Study problems: fitting a nanobody to an exposed strand and its neighbouring helices

The target is a BD-FAE-like domain-containing protein from Lactobacillus, and the binder is a nanobody. The site poses a mixed chemical problem. Target strand residues Leu105, Ile104 and Ile106 offer greasy surface, helix residues Ala120 and Val121 add more, and the charged side chains of Glu124, Lys95 and Lys107 lie among them. A binder must cover the greasy parts without leaving charges unanswered. The structures here, and every verdict on binding, come from computation and not from experiment; whether any design truly binds is unknown.

Target sequence: MLTAKVSGVVDFYGSVSVMREDSNPTTINHLQADSPEGMEMGHVDLRENSDLRRKLSVECNISKDTDIPPVLIIHGTKDRTVNTIGSTDLYLKLKECGKEASYILIKGADHDGGEFTSPAVLKELDAFIKHVLA

Starting design: EVQLVESGGGLVQPGGSLRLSCAASGFTFRDYNMAWFRQAPGKEREFVAESFSEIIEKYGASVVGRFTMSRDDSKNTVYLQMNSLRAEDTAVYYCAARRKGGGARAPFYWGQGTLVTVSS

A model of the two together, with the target as the first chain:
């Protein structure tokens, strides 16, 4: 029987942070008001609203006291849509705060490719699921 | 007999680069995850990187963004490219191997280690 409590998180190439978008351009602007992230925050230019920019960026909202289950982050090294650096920053923050986290990089992968459901990735996902449900 | 033989260790200045190699034999290479660990004097062995295939890798927080692991299944060899080296990277680096699909409980086979010293 499933409970309401989350036992683990799997993050596939998530747009988890916009803190480094200024110096890491992508094929999609993530800061302007009509970007997906700007529209999500109410049609706001995130370059002009640092509070909302931080609220949108997951790593900015984690502390040692935050109750976070184990996290598996998976991202491609050549993702031109969602910067890999955002996932790197999230991983580093999780480890800094003493949280259980794993970070898998897929060499050469862009955004949302077939590599993310390859047998090798599925084996690692299965191992993670077994670990968090044990 | 499983053998893992590391090479390429040495003395390097801070900010420098070094490339380690590990030649593997005694098992079907493509069935194993290959990994690097390191042990600094007086410290416990620390995870550095793991390669699940020629394209899938995992990195420890202390090295992510600076170290790149690769494997060549045709040569039964793994590599560790270490860039932007710091004094804290000084350690004996160990090549390791464990069977794919065994998860965190699969035991590692270990190499003998190669020393990397980062010093002015």
């Amino acid at each position: 029987m499933l409970t309401a409590k989350v036992s683990g998180v799997v993050d596939f190439y998530g747009s988890v942070s916009v803190m480094r978008e200024d110096s890491n351009p992508t094929t999609i602007n993530h800061l302007q008001a009509d970007s997906p992230e700007g529209m999500e925050m109410g049609h706001v230019d995130l370059r002009e609203n640092s509070d909302l920019r931080r609220k949108l960026s997951v790593e900015c909202n984690i502390s040692k006291d935050t109750d976070i289950p184990p996290v598996l982050i998976i991202h491609g090294t050549k993702d031109r849509t969602v910067n890999t650096i955002g996932s790197t920053d999230l991983y580093l923050k999780l480890k800094e705060c003493g949280k259980e986290a794993s970070y898998i990089l897929i060499k050469g992968a862009d955004h949302d490719g077939g590599e993310f459901t390859s047998p090798a990735v599925l084996k690692e996902l299965d191992a993670f699921i077994k670990h968090v449900l044990a | 007999e499983v053998q893992l033989v590391e090479s390429g260790g040495g003395l390097v200045q801070p900010g420098g680069s070094l490339r380690l190699s590990c030649a593997a034999s005694g098992f079907t290479f493509r069935d194993y995850n290959m990994a690097w660990f390191r042990q600094a004097p007086g410290k416990e062995r620390e995870f550095v990187a793991e390669s699940f295939s020629e394209i899938i890798e995992k990195y420890g927080a202390s090295v992510v963004g600076r170290f790149t692991m690769s494997r060549d299944d045709s040569k039964n060899t793994v590599y560790l490219q270490m860039n932007s080296l710091r004094a804290e990277d000084t350690a004996v680096y160990y090549c390791a191997a464990r069977r794919k699909g065994g998860g965190a409980r699969a035991p590692f086979y270990w190499g003998q280690g190669t020393l990397v010293t980062v010093s002015s």

Residues are numbered sequentially along each chain. The starting design, the first template, has no dependable modelled pose, so its contacts cannot be listed.

1. Problem: Binder residue Glu57 lies in CDR2, the second binding loop. The design carries p.Glu57Trp, exchanging a negative charge for a large aromatic ring. No trustworthy contact is known for Glu57. Does the ring help?
Solution: The mutation is predicted to be deleterious, and the template stays as it was. Trp57 has no reliable pose either, so the contacts cannot explain the result.

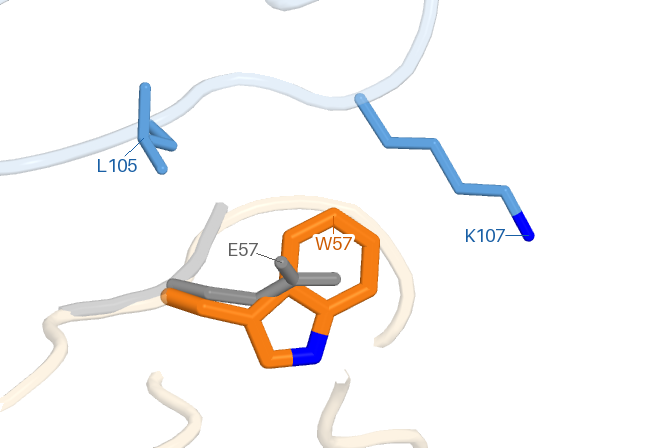
Close-up of p.Glu57Trp, with the old side chain in gray, the new one in orange and target residues Leu105 and Lys107 in blue. In every panel, a dashed line is a polar contact in that particular model; a bond that most other predictions lack is treated as absent in the text.

2. Problem: Two CDR2 mutations come together: p.Ile55Phe enlarges a greasy side chain, and p.Lys58Ile replaces a positive charge with a greasy one. Neither old residue has a dependable contact. Is more hydrophobic surface an advantage?
Solution: This design is predicted to bind worse than the template, which is retained. The new residues are not placed reliably, so neither mutation can be singled out and no contact accounts for the loss.

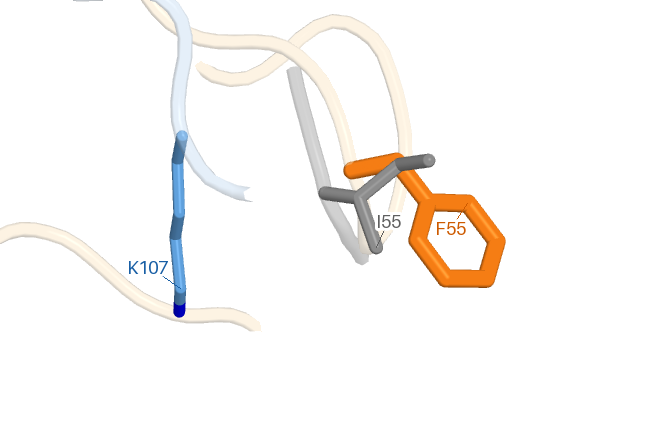
Close-up of p.Ile55Phe near target Lys107, with the old binder laid onto the new pose.

3. Problem: In CDR2, p.Phe52Met swaps a rigid ring for a flexible, greasy chain; in CDR3, p.Gly103Ala adds one methyl group. The template still gives no usable contacts for either position. What might this pair change?
Solution: The modelled interface improves, and both mutations enter the template. Met52 now rests against target Glu124, while Ala103 makes no lasting contact with the target. Methionine's flexibility may help it settle there, but the pair was tested together and the credit cannot be divided.

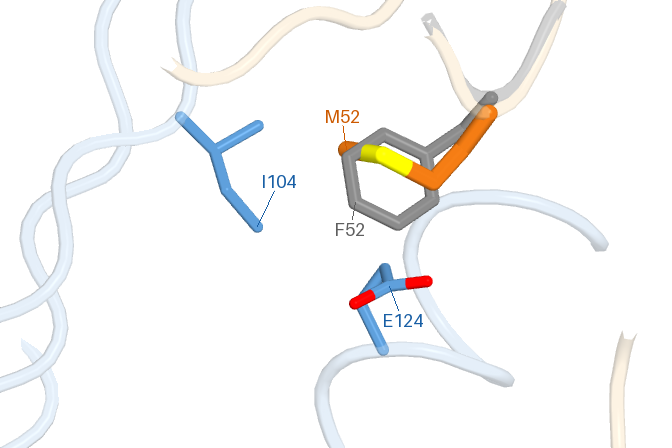
Close-up of p.Phe52Met with target residues Ile104 and Glu124.

4. Problem: The template now has a modelled pose. In it, binder Ser53 only grazes target Ala120, while Lys58 lies against Ile104 and forms a salt bridge with Glu124. The design combines p.Ser53Leu and p.Lys58Trp. Can greasy bulk replace a small polar residue and a charged one?
Solution: The pair is predicted to destabilize the complex severely, so the template is kept. Neither new residue has a dependable pose. Loss of the positive charge opposite Glu124 is a plausible contributor, though p.Ser53Leu may share the blame.

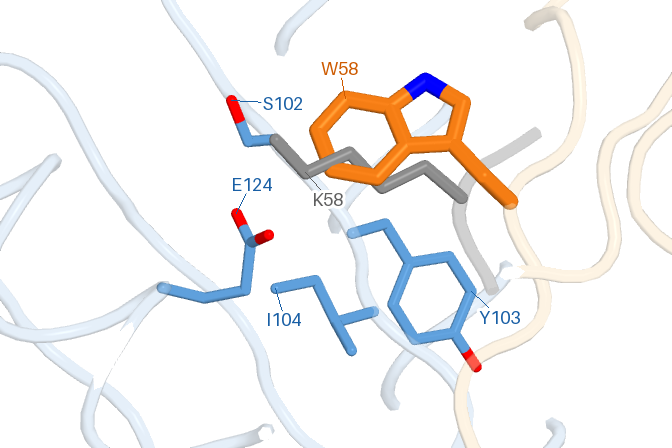
Close-up of p.Lys58Trp with target residues Ser102, Tyr103, Ile104 and Glu124.

5. Problem: Binder Ile55 packs against target Ile106 and Lys107 and shares a backbone-to-backbone hydrogen bond with Lys107. Tyr59 packs on Leu105, and its backbone hydrogen-bonds to Tyr91. The design makes p.Ile55Asp and p.Tyr59Leu. What happens when one residue gains charge and the other loses its ring?
Solution: The modelled interaction gets stronger, and the template takes up both mutations. Asp55 keeps the backbone bond but not the packing; Leu59 keeps both of the old contacts. Nearby, Ile56 gains packing on Ile104 and Ile106, while Glu57 loses a salt bridge with Lys107. A negative charge near Lys107 may be favourable, but the two mutations are not separated.

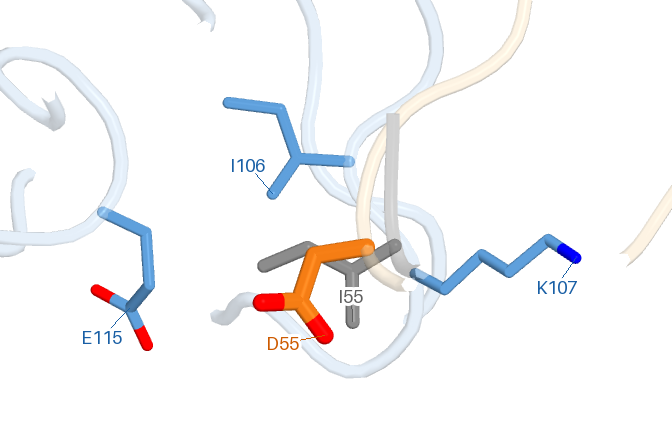
Close-up of p.Ile55Asp with target residues Ile106, Lys107 and Glu115.

6. Problem: Met52 packs on target Ile104 and Glu124. Leu59 covers Leu105 and has its backbone bond to Tyr91. The design brings in p.Met52Tyr and p.Leu59Phe, two aromatic rings. Do they suit these places?
Solution: They are predicted to be deleterious as a pair, and the template does not change. Tyr52 keeps Glu124 but loses Ile104; Phe59 keeps Leu105 but loses the backbone bond. Ile56 also gives up Ile106. The rings may fit less well than the flexible chains, although the separate effects are unknown.

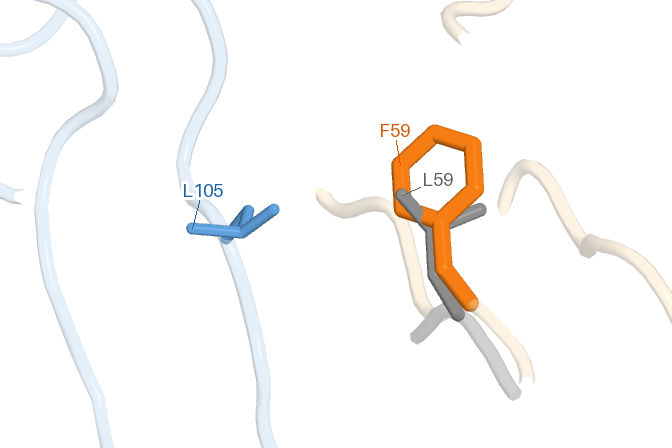
Close-up of p.Leu59Phe with target residue Leu105.

7. Problem: Lys58 still packs on Ile104 and pairs with Glu124. The single mutation p.Lys58Arg preserves the positive charge but offers more hydrogen-bonding groups. Does that matter here?
Solution: It is predicted to be beneficial, and Arg58 joins the template. The salt bridge and the Ile104 contact remain, while Arg58 adds packing and a hydrogen bond to Ser102. The backbone of Ala61 also gains a bond to Tyr91, though Ile56 loses Ile104. Arginine's richer hydrogen bonding probably explains part of the gain.

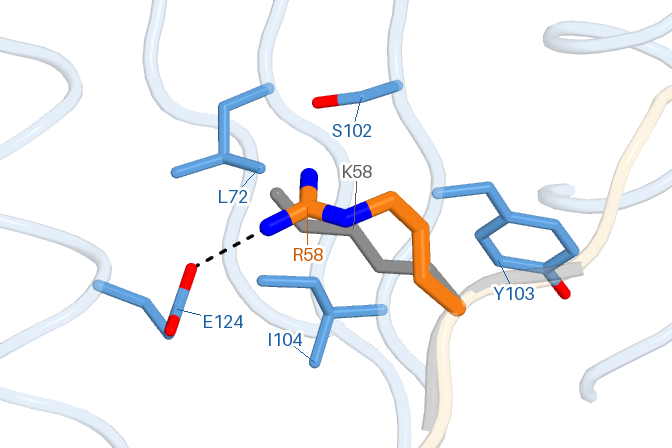
Close-up of p.Lys58Arg with target residues Leu72, Ser102, Tyr103, Ile104 and Glu124.

8. Problem: Ser53 makes only a slight contact with target Ala120, and Leu59 keeps its packing on Leu105 and backbone bond to Tyr91. The design pairs p.Ser53Arg with p.Leu59Phe. Is there room for a long charged chain and a ring?
Solution: The modelled interface deteriorates sharply, and the template stands. Yet Arg53 packs on Ala120, Phe59 retains both old contacts, and Glu57 gains a salt bridge with Lys107. The recorded loss is Arg58's hydrogen bond to Ser102, which seems too little to explain so large a drop.

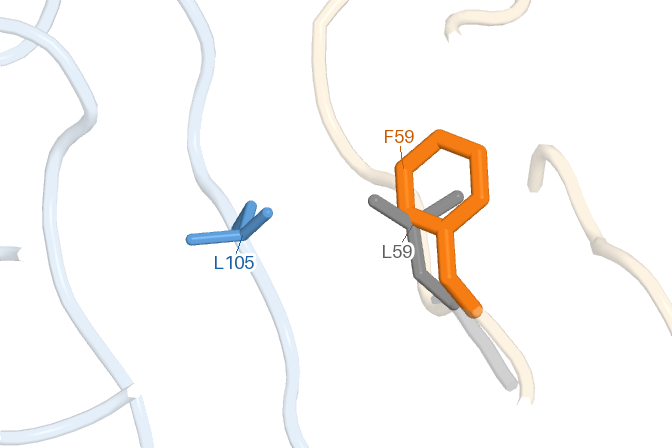
Close-up of p.Leu59Phe, here paired with p.Ser53Arg, with target residue Leu105.

9. Problem: Asn33, in CDR1, lightly touches target Glu124. The design tests p.Asn33His, placing a ring where there was a small amide. Will it make more of that acidic neighbour?
Solution: The mutation is predicted to destabilize the complex, so Asn33 remains in the template. His33 touches Glu124 just as lightly as before, and the contacts offer no explanation.

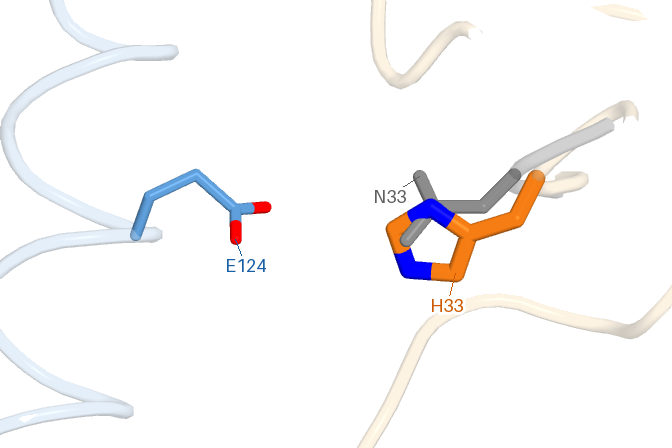
Close-up of p.Asn33His with target residue Glu124.

10. Problem: The same residue, Asn33, is now changed by p.Asn33Gln, which keeps the amide but lengthens the chain. Does extra reach strengthen the light contact with Glu124?
Solution: The design is predicted to bind worse, and the template holds. Gln33 has no steady contact with the target. Met52 loses both Ile104 and Glu124, and Ile56 trades Val121 for Ile104 and Glu124, while Glu57 gains packing on Leu105. The longer chain may disturb its neighbours, since the changes reach beyond position 33.

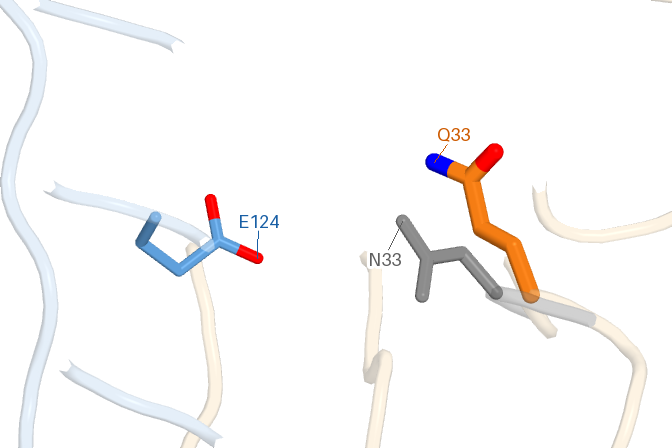
Close-up of p.Asn33Gln with target residue Glu124.

11. Problem: Ile56, in CDR2, packs on target Ala120 and Val121. The mutation p.Ile56Leu keeps size and greasiness almost constant and changes only the branching. Can so small a change be felt?
Solution: It is predicted to stabilize the complex, and Leu56 becomes part of the template. It keeps Ala120 and Val121 and also packs on Ile104 and Ile106. The different branching probably lets the side chain cover more of this greasy patch.

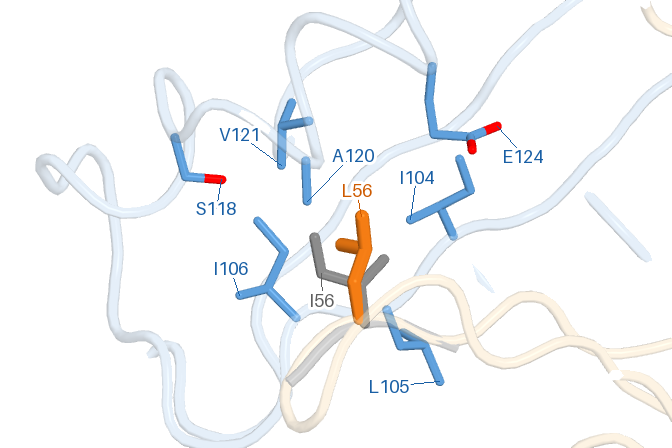
Close-up of p.Ile56Leu with target residues Ile104, Leu105, Ile106, Ser118, Ala120, Val121 and Glu124.

12. Problem: Ser53 barely meets Ala120. Glu57 packs on Lys107 and shares a backbone-to-backbone hydrogen bond with Leu105. The design makes p.Ser53Val and p.Glu57Ile, both greasier. Does the interface notice?
Solution: The pair is predicted to be neutral, and the template is not replaced. Val53 packs on Ala120, and Ile57 repeats both of Glu57's contacts. That preservation fits the flat result, though opposing effects could be hidden in the pair.

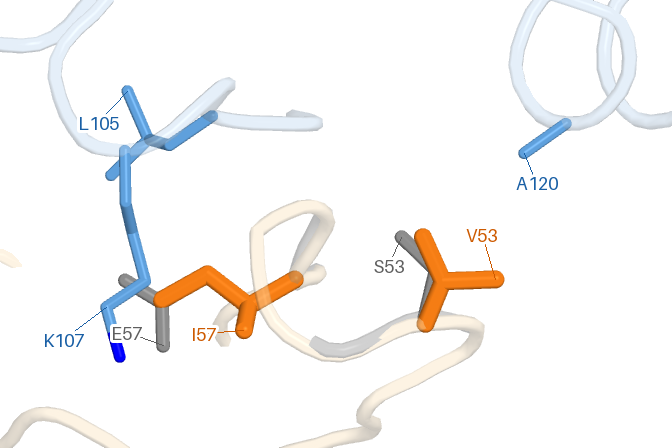
Close-up of p.Glu57Ile and p.Ser53Val with target residues Leu105, Lys107 and Ala120.

13. Problem: Leu59 packs on Leu105, its backbone bonds to Tyr91, and it shares a backbone-to-backbone bond with Tyr103. The mutation p.Leu59Met substitutes a longer, flexible greasy chain. Is it an equal?
Solution: About equal: the modelled interaction is essentially unchanged, and Leu59 stays in the template. Met59 keeps the backbone bonds but loses the packing on Leu105, while Asn33 gains a hydrogen bond to Glu124. The gain may offset the loss.

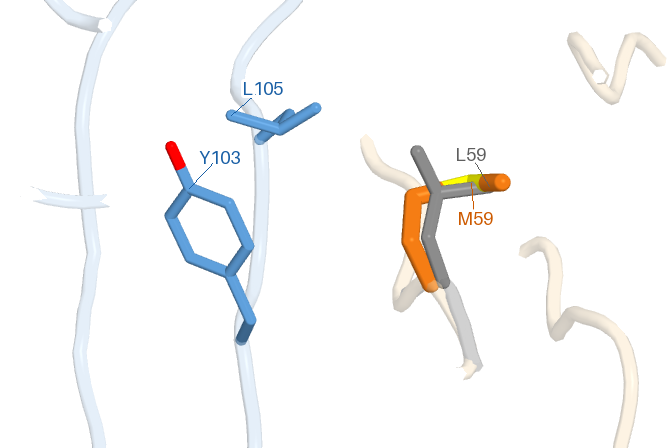
Close-up of p.Leu59Met with target residues Tyr103 and Leu105.

14. Problem: Leu56 covers Ile104, Ile106, Ala120 and Val121. Arg58 packs on Ile104, hydrogen-bonds to Ser102 and forms a salt bridge with Glu124. The design changes both, with p.Leu56Glu and p.Arg58Gln. What does the site make of a new negative charge and a lost positive one?
Solution: The change is predicted to be strongly deleterious, and the template is untouched. Neither new residue has a reliable pose. Putting a charge against a greasy patch while removing Glu124's partner plausibly hurts, but the shares cannot be assigned.

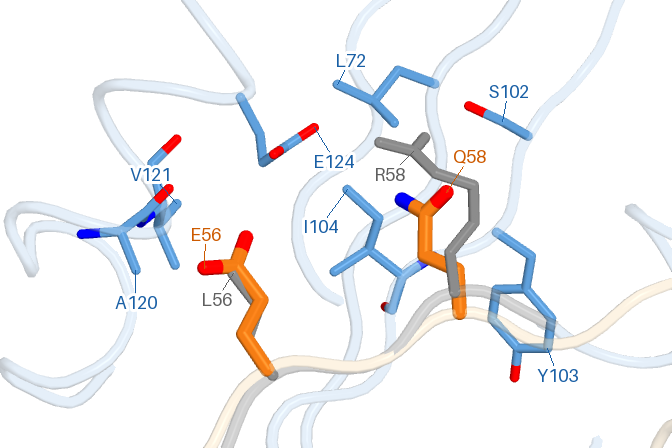
Close-up of p.Arg58Gln and p.Leu56Glu, the variant laid onto the earlier design's pose, with target residues Leu72, Ser102, Tyr103, Ile104, Ala120, Val121 and Glu124.

15. Problem: Arg58 and Leu59 hold the contacts already described. The design introduces p.Arg58Tyr and p.Leu59Tyr. Can two rings with hydroxyl groups do the same work?
Solution: The complex is predicted to bind far worse, and the template survives. Tyr58 packs on Ser102, Ile104 and Glu124 and hydrogen-bonds to Glu124, but has no salt bridge. Tyr59 loses the bond with Tyr103, and Met52 loses Ile104. Glu57 gains a salt bridge with Lys107 and Val64 gains packing on Tyr91. The missing positive charge is a likely factor, not a proven one.

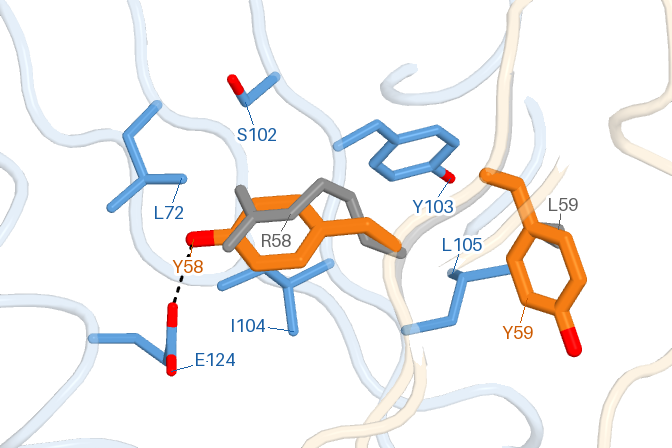
Close-up of p.Arg58Tyr and p.Leu59Tyr with target residues Leu72, Ser102, Tyr103, Ile104, Leu105 and Glu124.

The best design overall is the template created by p.Ile56Leu, and it is predicted to bind far better than the start. It carries Met52, Asp55, Leu56, Arg58, Leu59 and Ala103, and its modelled pose deserves moderate trust.

Final design: EVQLVESGGGLVQPGGSLRLSCAASGFTFRDYNMAWFRQAPGKEREFVAESMSEDLERLGASVVGRFTMSRDDSKNTVYLQMNSLRAEDTAVYYCAARRKGGAARAPFYWGQGTLVTVSS

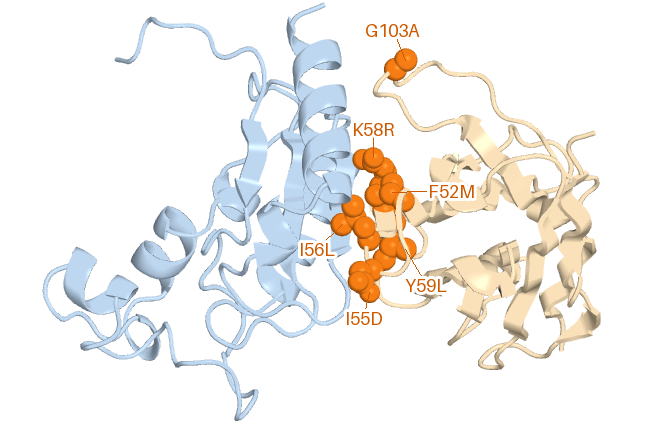
The whole final complex, with the target in pale blue, the binder in pale orange and the side chains that differ from the start as orange spheres.

What does this target want from a binder? The predictions favor a CDR2 that lies along the target's strand and answers each neighbour in kind. Position 58 wants a positive charge facing Glu124, with arginine favored over lysine; tryptophan, glutamine and tyrosine all appear in badly losing pairs. Position 56 wants a greasy side chain, leucine above isoleucine, and glutamate there belongs to another large loss. Position 59 accepts leucine or methionine about equally, whereas phenylalanine and tyrosine occur only in losing pairs. Met52 and Asp55 each arrived in a winning pair, so their own value is less certain. Position 33 favors asparagine over histidine or glutamine. At position 53, leucine and arginine come with large losses and valine with none, always beside another mutation, so caution about bulk is sensible. Position 57 tolerates isoleucine in a neutral pair, but tryptophan fared worse in the starting design. Ala61, Val64 and Met69, framework residues never varied here, also touch the target and are best left alone. Above all, avoid losing the positive charge at 58 or placing a negative one at 56.